Shaping an antibody interface against CyaY

The starting design is an antibody Fv that sits against a largely helical face of CyaY, an iron-sulfur cluster assembly protein from Gammaproteobacteria. Its heavy chain lies along an acidic helix near the target's N-terminus, while its light chain covers the end of that helix and a stretch near the C-terminus.

Target sequence: MNNAEYIEIAEALYEVIEDTLDNWSEPNGVALDYENASGVLTIDCEDTNTQVIISRQQATHQIWVAAKSGGFHLVHDDKVWRCTKTDETLGELLSRTCTEQSSADVSFHHVDNVMDD

Starting design: VH: DVQLQESGPSLVKPSQTLSLTCSVTGDSSKFKILSWIRKFPGNRLEYMGYVLNPYYYRYNPSLKSRISITRDTSKNQYYLDLNSVTTEDTATYYCANGGGEYWGQGTLVTVSA VL: DIVLTQSPATLSVTPGNSVSLSCRASQSVQNFLHWYQQKSHESPRLLIKFAKKRESGIPSRFSGSGSGTDFTLSINSVETEDFGMYFCQQNYGKPYTFGGGTKLEIK

Predicted structure:
Amino acid sequence: MNNAEYIEIAEALYEVIEDTLDNWSEPNGVALDYENASGVLTIDCEDTNTQVIISRQQATHQIWVAAKSGGFHLVHDDKVWRCTKTDETLGELLSRTCTEQSSADVSFHHVDNVMDD
Amino acid sequence: DVQLQESGPSLVKPSQTLSLTCSVTGDSSKFKILSWIRKFPGNRLEYMGYVLNPYYYRYNPSLKSRISITRDTSKNQYYLDLNSVTTEDTATYYCANGGGEYWGQGTLVTVSA
Amino acid sequence: DIVLTQSPATLSVTPGNSVSLSCRASQSVQNFLHWYQQKSHESPRLLIKFAKKRESGIPSRFSGSGSGTDFTLSINSVETEDFGMYFCQQNYGKPYTFGGGTKLEIK
């Protein structure tokens, strides 16, 4: 994956994360606000007054997630973004971290809905 | 407030390509996934597929060889192309956002010789 | 494909009475089950997202319950504007699918 491909894939990913937060993140009534500032996407977990932060790492072609439970690095495997430490997909990781930092279950299942050839 | 509107032919001959456009107007800042759904005679609904961007889209496998759903972000328009239609493709076609909060009014497409 | 089976196919009710509509999935969809109403000559209208979350502007007499494979839409004290078709829809498995519908009609 070259830098141009990384940028396109990362921008496409941010679009689906934001759409998920806008339309799909409240399956059990949990409200999650977010702000995207120049590729740093901050998810506000109001119930615990904590955050989950997603950022681009262009130098390594990674997506980074910072949560209360730690820092996570994800690489694209031509289908999904996958954590190098835990082997979770990004959808699984965001579901877990946002649920841990919220008062109810939160699902980012749709974030893993990658292109199906 | 958001409005979706389908446009395209109401009559298509067998073996031709059915092409429809969904135009989105109003404040759509909170959604970008667009779905196509069709309703057959007899009230059966079929989810045809969705598009968000070139890396996030999905087609119903039953239509995969015949369907294309695309997006023009500059026009805020979405397109459905269904190739090689038969009379079995006669239906009312809807566009809707991914969450299902907004639907077009639907357009009846009849496939007939 | 995940098959959504709705029952009954037709439900006749006198306004003021309460009803329950069933949707059963052939495999778990977790809570990714949504309910729509469609009246004659209208587009589908979203009532309930994620099994239980009522959409903005939907009357409180509508409520959803269930998870996994068994789901229920309840309408307390049916009103005359409630008659029409009701569909469940899942967006957990690929492809996304709709149920066959329940027609709610006046008794």

Numbering runs sequentially along each chain and follows no antibody scheme. Heavy-chain CDR-H1 meets target Glu15, Asp19 and Asn23, and CDR-H2 covers target Ile9, Ala12, Leu13 and Val16. The light-chain loops gather around target Trp24, Pro27, His109 and Asn113. Every structure here, and every gain or loss, is a computational estimate rather than a measurement.

What happens with heavy-chain Y55K and light-chain Y92V+Y96L? The variant ranks lower. In the parent sequence, heavy-chain Tyr55 lies against target Ile9 and Ala12 and hydrogen-bonds to Glu8, while the two light-chain tyrosines engage target His109 and Asn113. Removing three rings probably costs both packing and hydrogen bonds, though the variant cannot be placed reliably on the target.

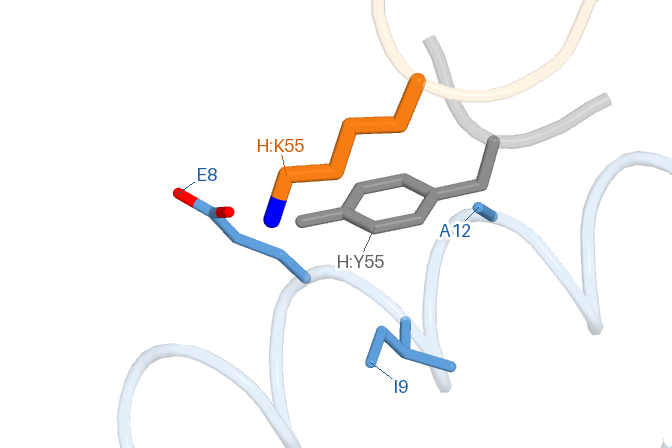
Heavy-chain Y55K is overlaid on the parent pose near target Glu8, Ile9 and Ala12, with the old side chain gray, the new one orange and target residues blue. Throughout, dashed lines are the polar contacts of just the one model drawn; the text follows the consensus of the predictions, so the two can differ.

How does heavy-chain Y56W+G98A fare with light-chain F50H? It comes out behind in the prediction, with no dependable binding geometry. Heavy-chain Tyr56 normally nestles among target Ala12, Leu13 and Val16, where tryptophan may be too bulky. Histidine offers target Trp24 and Pro27 a more polar partner than light-chain Phe50 does, and the alanine adds a methyl group near target Trp24.

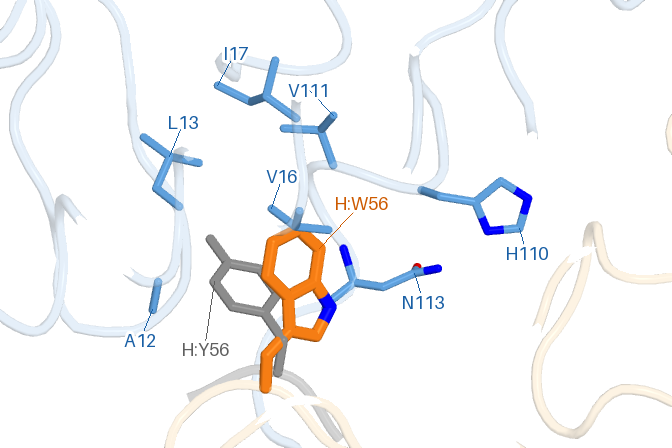
Heavy-chain Y56W is overlaid on the parent pose beside target Ala12, Leu13, Val16 and Asn113.

What about heavy-chain K30T with light-chain N91H+Y92T? Predicted binding is reduced. Heavy-chain Lys30 bonds to target Asn23 through its backbone, which threonine could also do. The light-chain substitutions alter side chains that rest on target Trp24 and His109, so lost packing is plausible, but the new contacts are uncertain.

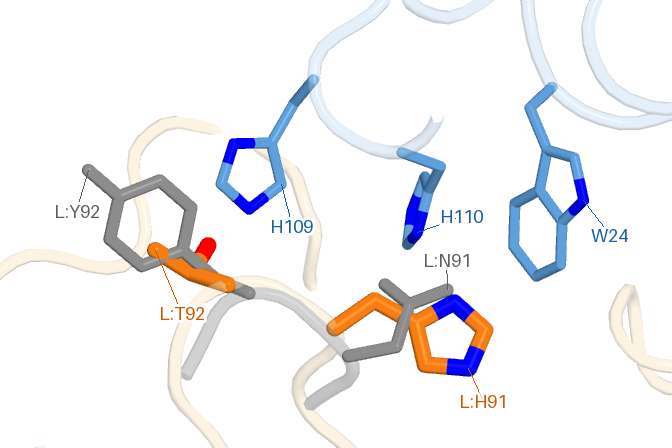
Light-chain N91H+Y92T is overlaid on the parent pose with target Trp24, His109 and His110.

Where does heavy-chain S29K+I33K land when joined by light-chain K49S? This trial is computed to be unfavorable and yields no trustworthy structure. Heavy-chain Ser29 only grazes target Asp22, but heavy-chain Ile33 leans on target Asp19 and light-chain Lys49 bonds to the backbone of target Asn23. Adding lysines near acids apparently does not make up for what is removed.

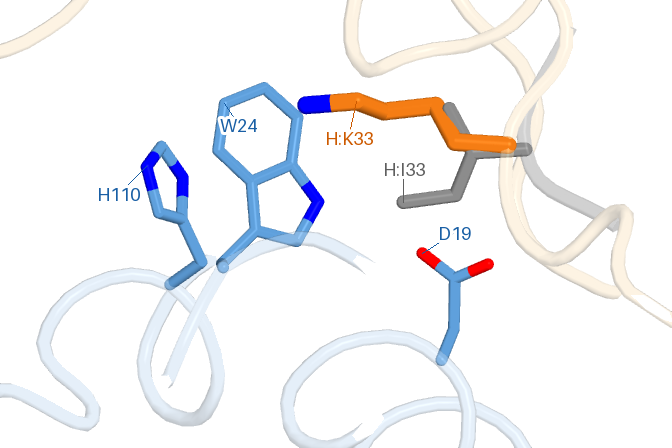
Heavy-chain I33K is overlaid on the parent pose near target Asp19, Trp24 and His110.

What does heavy-chain K30Q+Y50S do? It is predicted to be deleterious. The original lysine contributes a backbone hydrogen bond, and the tyrosine merely brushes target Asn113. With the variant's placement unresolved, these modest contacts do not explain the loss.

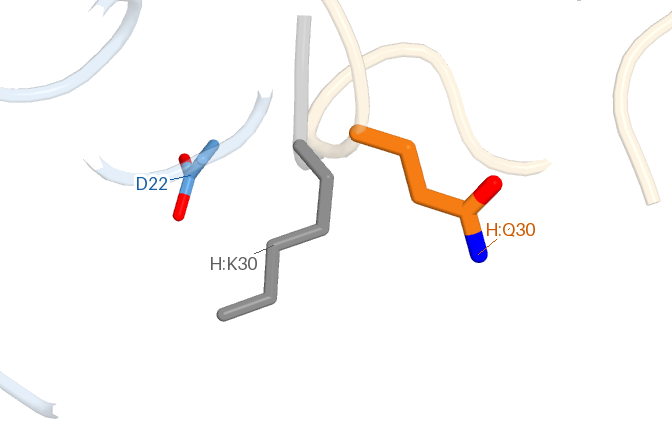
Heavy-chain K30Q is overlaid on the parent pose next to target Asp22.

How does heavy-chain G99D combine with light-chain K49Q+N91D? The combination ranks lower. Both new aspartates replace residues next to target Trp24. Negative charge may be unwelcome beside that ring on an already acidic target, although no reliable complex is available to support the idea.

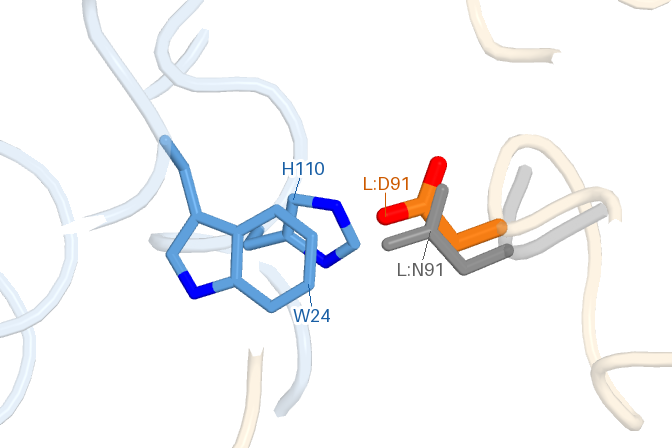
Light-chain N91D is overlaid on the parent pose with target Trp24 and His110.

What follows from heavy-chain K32R+G99F with light-chain F32Y? Predicted binding is improved, and all three substitutions enter the parent sequence. Heavy-chain Lys32 touches target Glu15 and makes a backbone bond to Asp19, whereas the arginine forms salt bridges with target Glu18 and Asp22 and a hydrogen bond to Tyr34. Its broad, charged tip suits two acids one helical turn apart. Heavy-chain Phe99 adds packing against target Asn23, and light-chain Tyr32 gains a hydrogen bond to target Ser107. Any of the three could contribute.

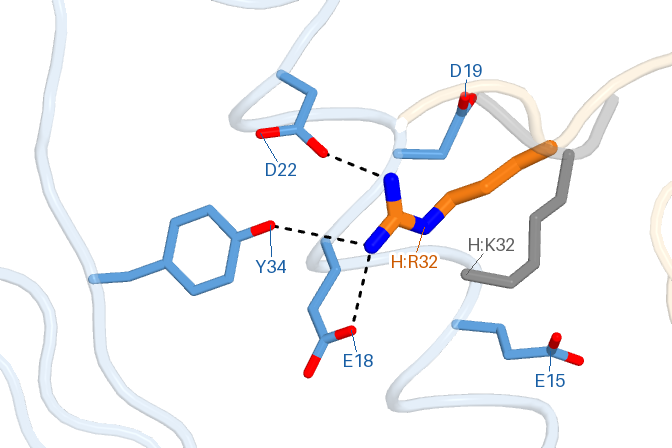
Heavy-chain K32R is shown with target Glu15, Glu18, Asp19, Asp22 and Tyr34.

What is the effect of heavy-chain Y56R+F99W? It comes out far behind in the prediction, and its contacts cannot be assigned with confidence. Arginine brings charge to the nonpolar patch around target Ala12 and Val16, where shedding water would likely be costly. Tryptophan may also outgrow the space beside target Asn23.

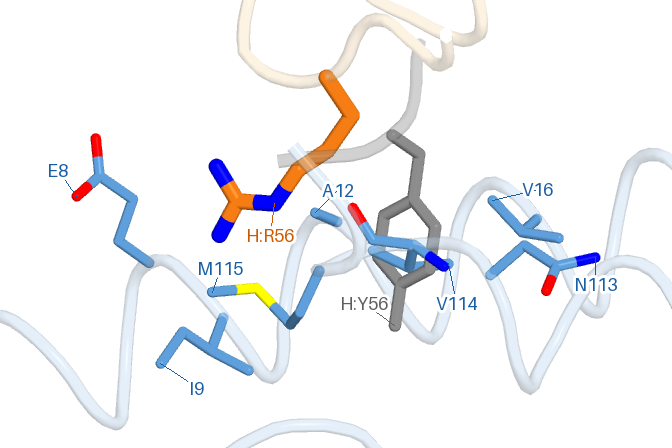
Heavy-chain Y56R is shown among target Ala12, Val16, Asn113 and their neighbors.

How does heavy-chain K30R+Y57L perform with light-chain Y32R? It is computed to be strongly unfavorable. In the current parent sequence, heavy-chain Lys30 forms a salt bridge with target Asp22, heavy-chain Tyr57 covers target Met115, and light-chain Tyr32 engages target Ser107 and His109. Arginine could preserve the salt bridge, making the two lost rings likelier causes, but the variant has no well-defined placement.

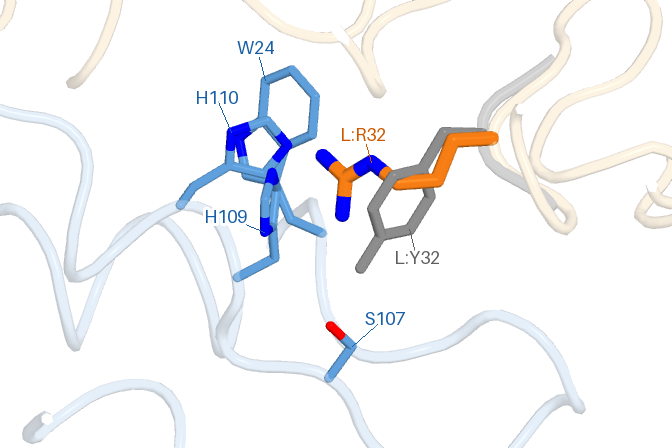
Light-chain Y32R is overlaid on the parent pose near target Trp24, Ser107, His109 and His110.

What comes of light-chain F50S+K53N+N91L? Predicted binding is reduced. Light-chain Ser50 still meets target Pro27 but loses the phenylalanine's contact with target Trp24. The other two positions make only glancing contacts before and after, so the missing aromatic packing is a reasonable, unproven explanation.

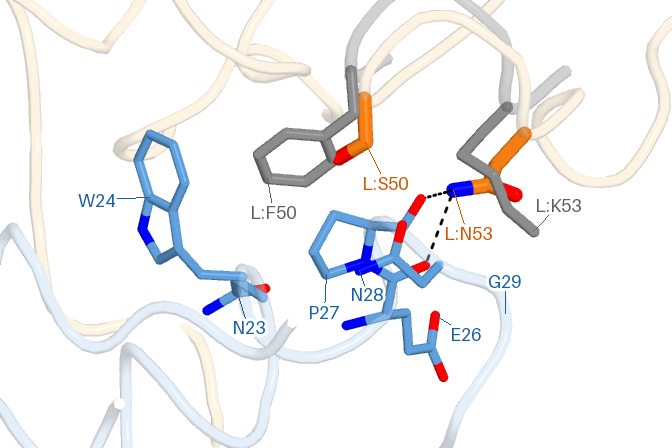
Light-chain F50S+K53N is shown with target Trp24, Glu26, Pro27 and Asn28.

What does heavy-chain R58I do alone? It is predicted to be beneficial and is carried forward. Although the arginine pairs with target Asp116 in the starting design, in this parent sequence it only skims the target's tail. Isoleucine settles against target Asn113, and light-chain Lys94 gains a salt bridge to target Asp116. A compact side chain that packs seems preferable here to a long, loosely engaged one.

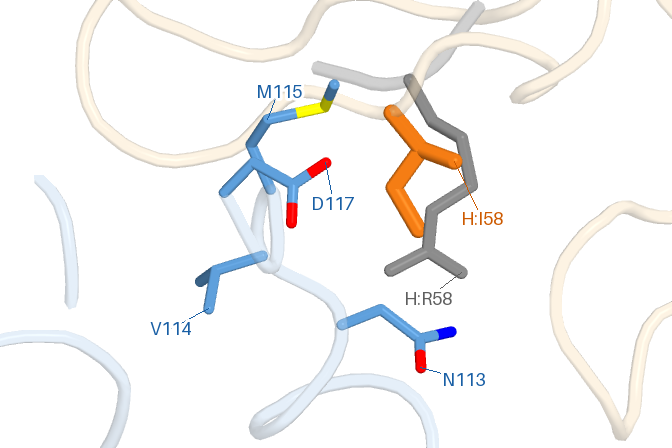
Heavy-chain R58I is shown with target Asn113, Val114, Met115 and Asp117.

And light-chain N91D by itself? It ranks lower, so asparagine stays. The aspartate makes a backbone hydrogen bond to target His110 but gives up packing against Trp24. Elsewhere, heavy-chain Lys30 loses target Asp22 and Asn23, and light-chain Tyr32 loses its bond to target Ser107. Because asparagine and aspartate are nearly the same shape, the added charge or the lost hydrogen-bond donor is the probable cause.

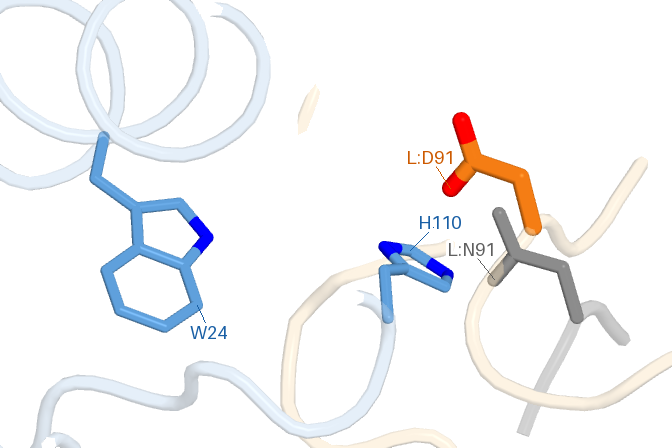
Light-chain N91D is shown beside target Trp24 and His110.

How does heavy-chain F31K fare with light-chain K53T? The pair comes out ahead in the prediction and joins the parent sequence. Heavy-chain Phe31 has no lasting target contact, while the lysine hydrogen-bonds to target Asn23. Light-chain Thr53 trades a faint contact with target Glu26 for packing against target Pro27 and a bond to its backbone. Light-chain Lys49 also reaches that proline, although heavy-chain Arg32 loses its packing against target Asp19. Both new residues find partners, so the credit cannot be divided.

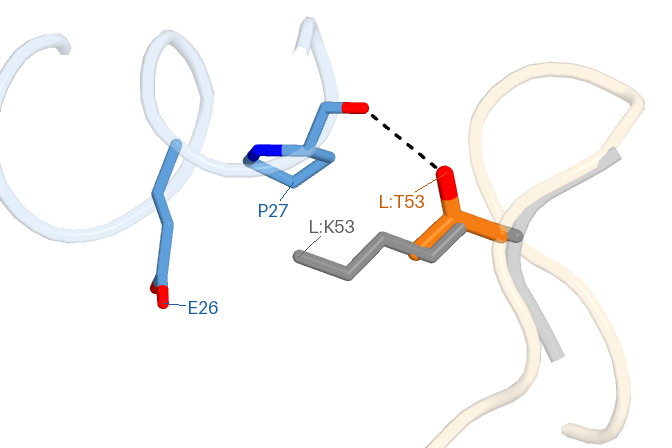
Light-chain K53T is shown with target Glu26 and Pro27.

What happens with heavy-chain Y55R+Y56F? It is predicted to be deleterious. The arginine keeps the tyrosine's packing and forms a salt bridge with target Glu8, but the phenylalanine no longer contacts target Ala12 and Leu13. Hydrogen bonds from heavy-chain Lys31 to target Asn23 and from light-chain Asn31 to target Asn28 also disappear. These losses seem to outweigh the new charge pair.

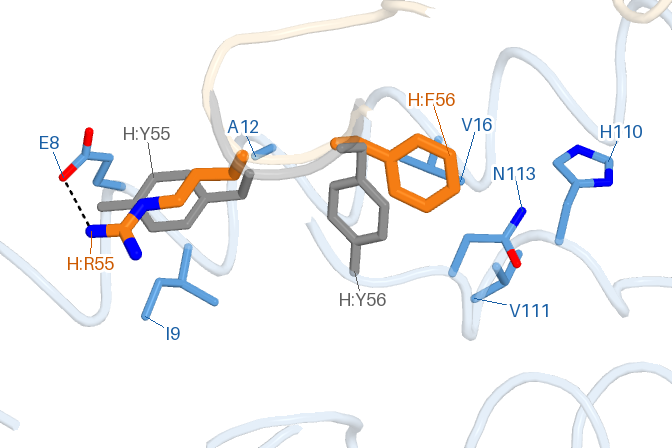
Heavy-chain Y55R+Y56F is shown near target Glu8, Ile9, Ala12, Val16 and Asn113.

Where does heavy-chain Y56F+E101T stand with light-chain R54L? It ranks far lower. The phenylalanine touches target Val114 but again misses Ala12 and Leu13, and the other two new residues scarcely reach the target. The same two hydrogen bonds vanish, along with the one from light-chain Thr53 to target Pro27. The repeated pattern suggests that the tyrosine's hydroxyl helps seat its ring, though no trial isolates that substitution.

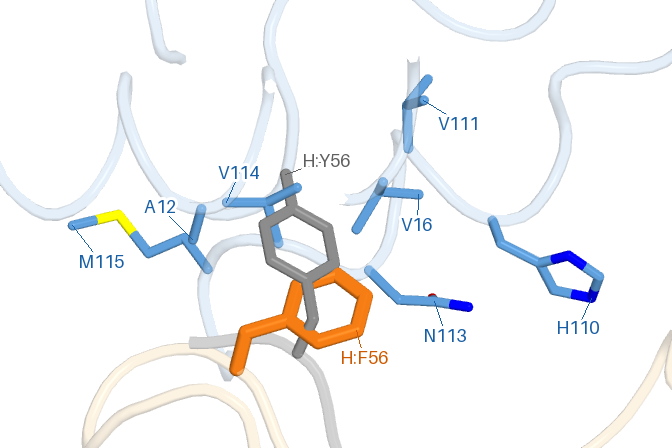
Heavy-chain Y56F is shown near target Ala12, Val16, Asn113 and Val114.

The best design overall carries heavy-chain F31K+K32R+R58I+G99F and light-chain F32Y+K53T. It ranks far higher than the start, and its interface is predicted with moderate confidence.

Final design: VH: DVQLQESGPSLVKPSQTLSLTCSVTGDSSKKRILSWIRKFPGNRLEYMGYVLNPYYYIYNPSLKSRISITRDTSKNQYYLDLNSVTTEDTATYYCANGFGEYWGQGTLVTVSA VL: DIVLTQSPATLSVTPGNSVSLSCRASQSVQNYLHWYQQKSHESPRLLIKFAKTRESGIPSRFSGSGSGTDFTLSINSVETEDFGMYFCQQNYGKPYTFGGGTKLEIK

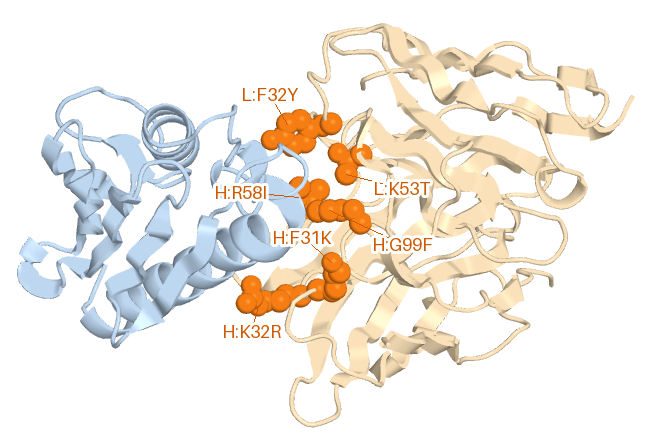
The final complex is shown with the target pale blue, the binder pale orange and side chains that differ from the start as orange spheres.

Against this face of CyaY, the predictions favor basic side chains placed where they reach a partner, as heavy-chain Arg32 does with target Glu18 and Asp22, and heavy-chain Lys31 with target Asn23. They favor heavy-chain Tyr55 and Tyr56 over the helix's nonpolar patch, and heavy-chain Phe99, light-chain Phe50 and neutral light-chain Asn91 around target Trp24. At the edges, compact heavy-chain Ile58 and light-chain Thr53 suit target Asn113 and Pro27 respectively, while light-chain Tyr32 offers target Ser107 a hydrogen bond.

The predictions disfavor an acid at light-chain position 91, and combinations that replace heavy-chain Tyr56 or strip away well-packed rings, even when they add positive charge. Only heavy-chain R58I and light-chain N91D are tested alone, so the other preferences are inferred from substitutions made together.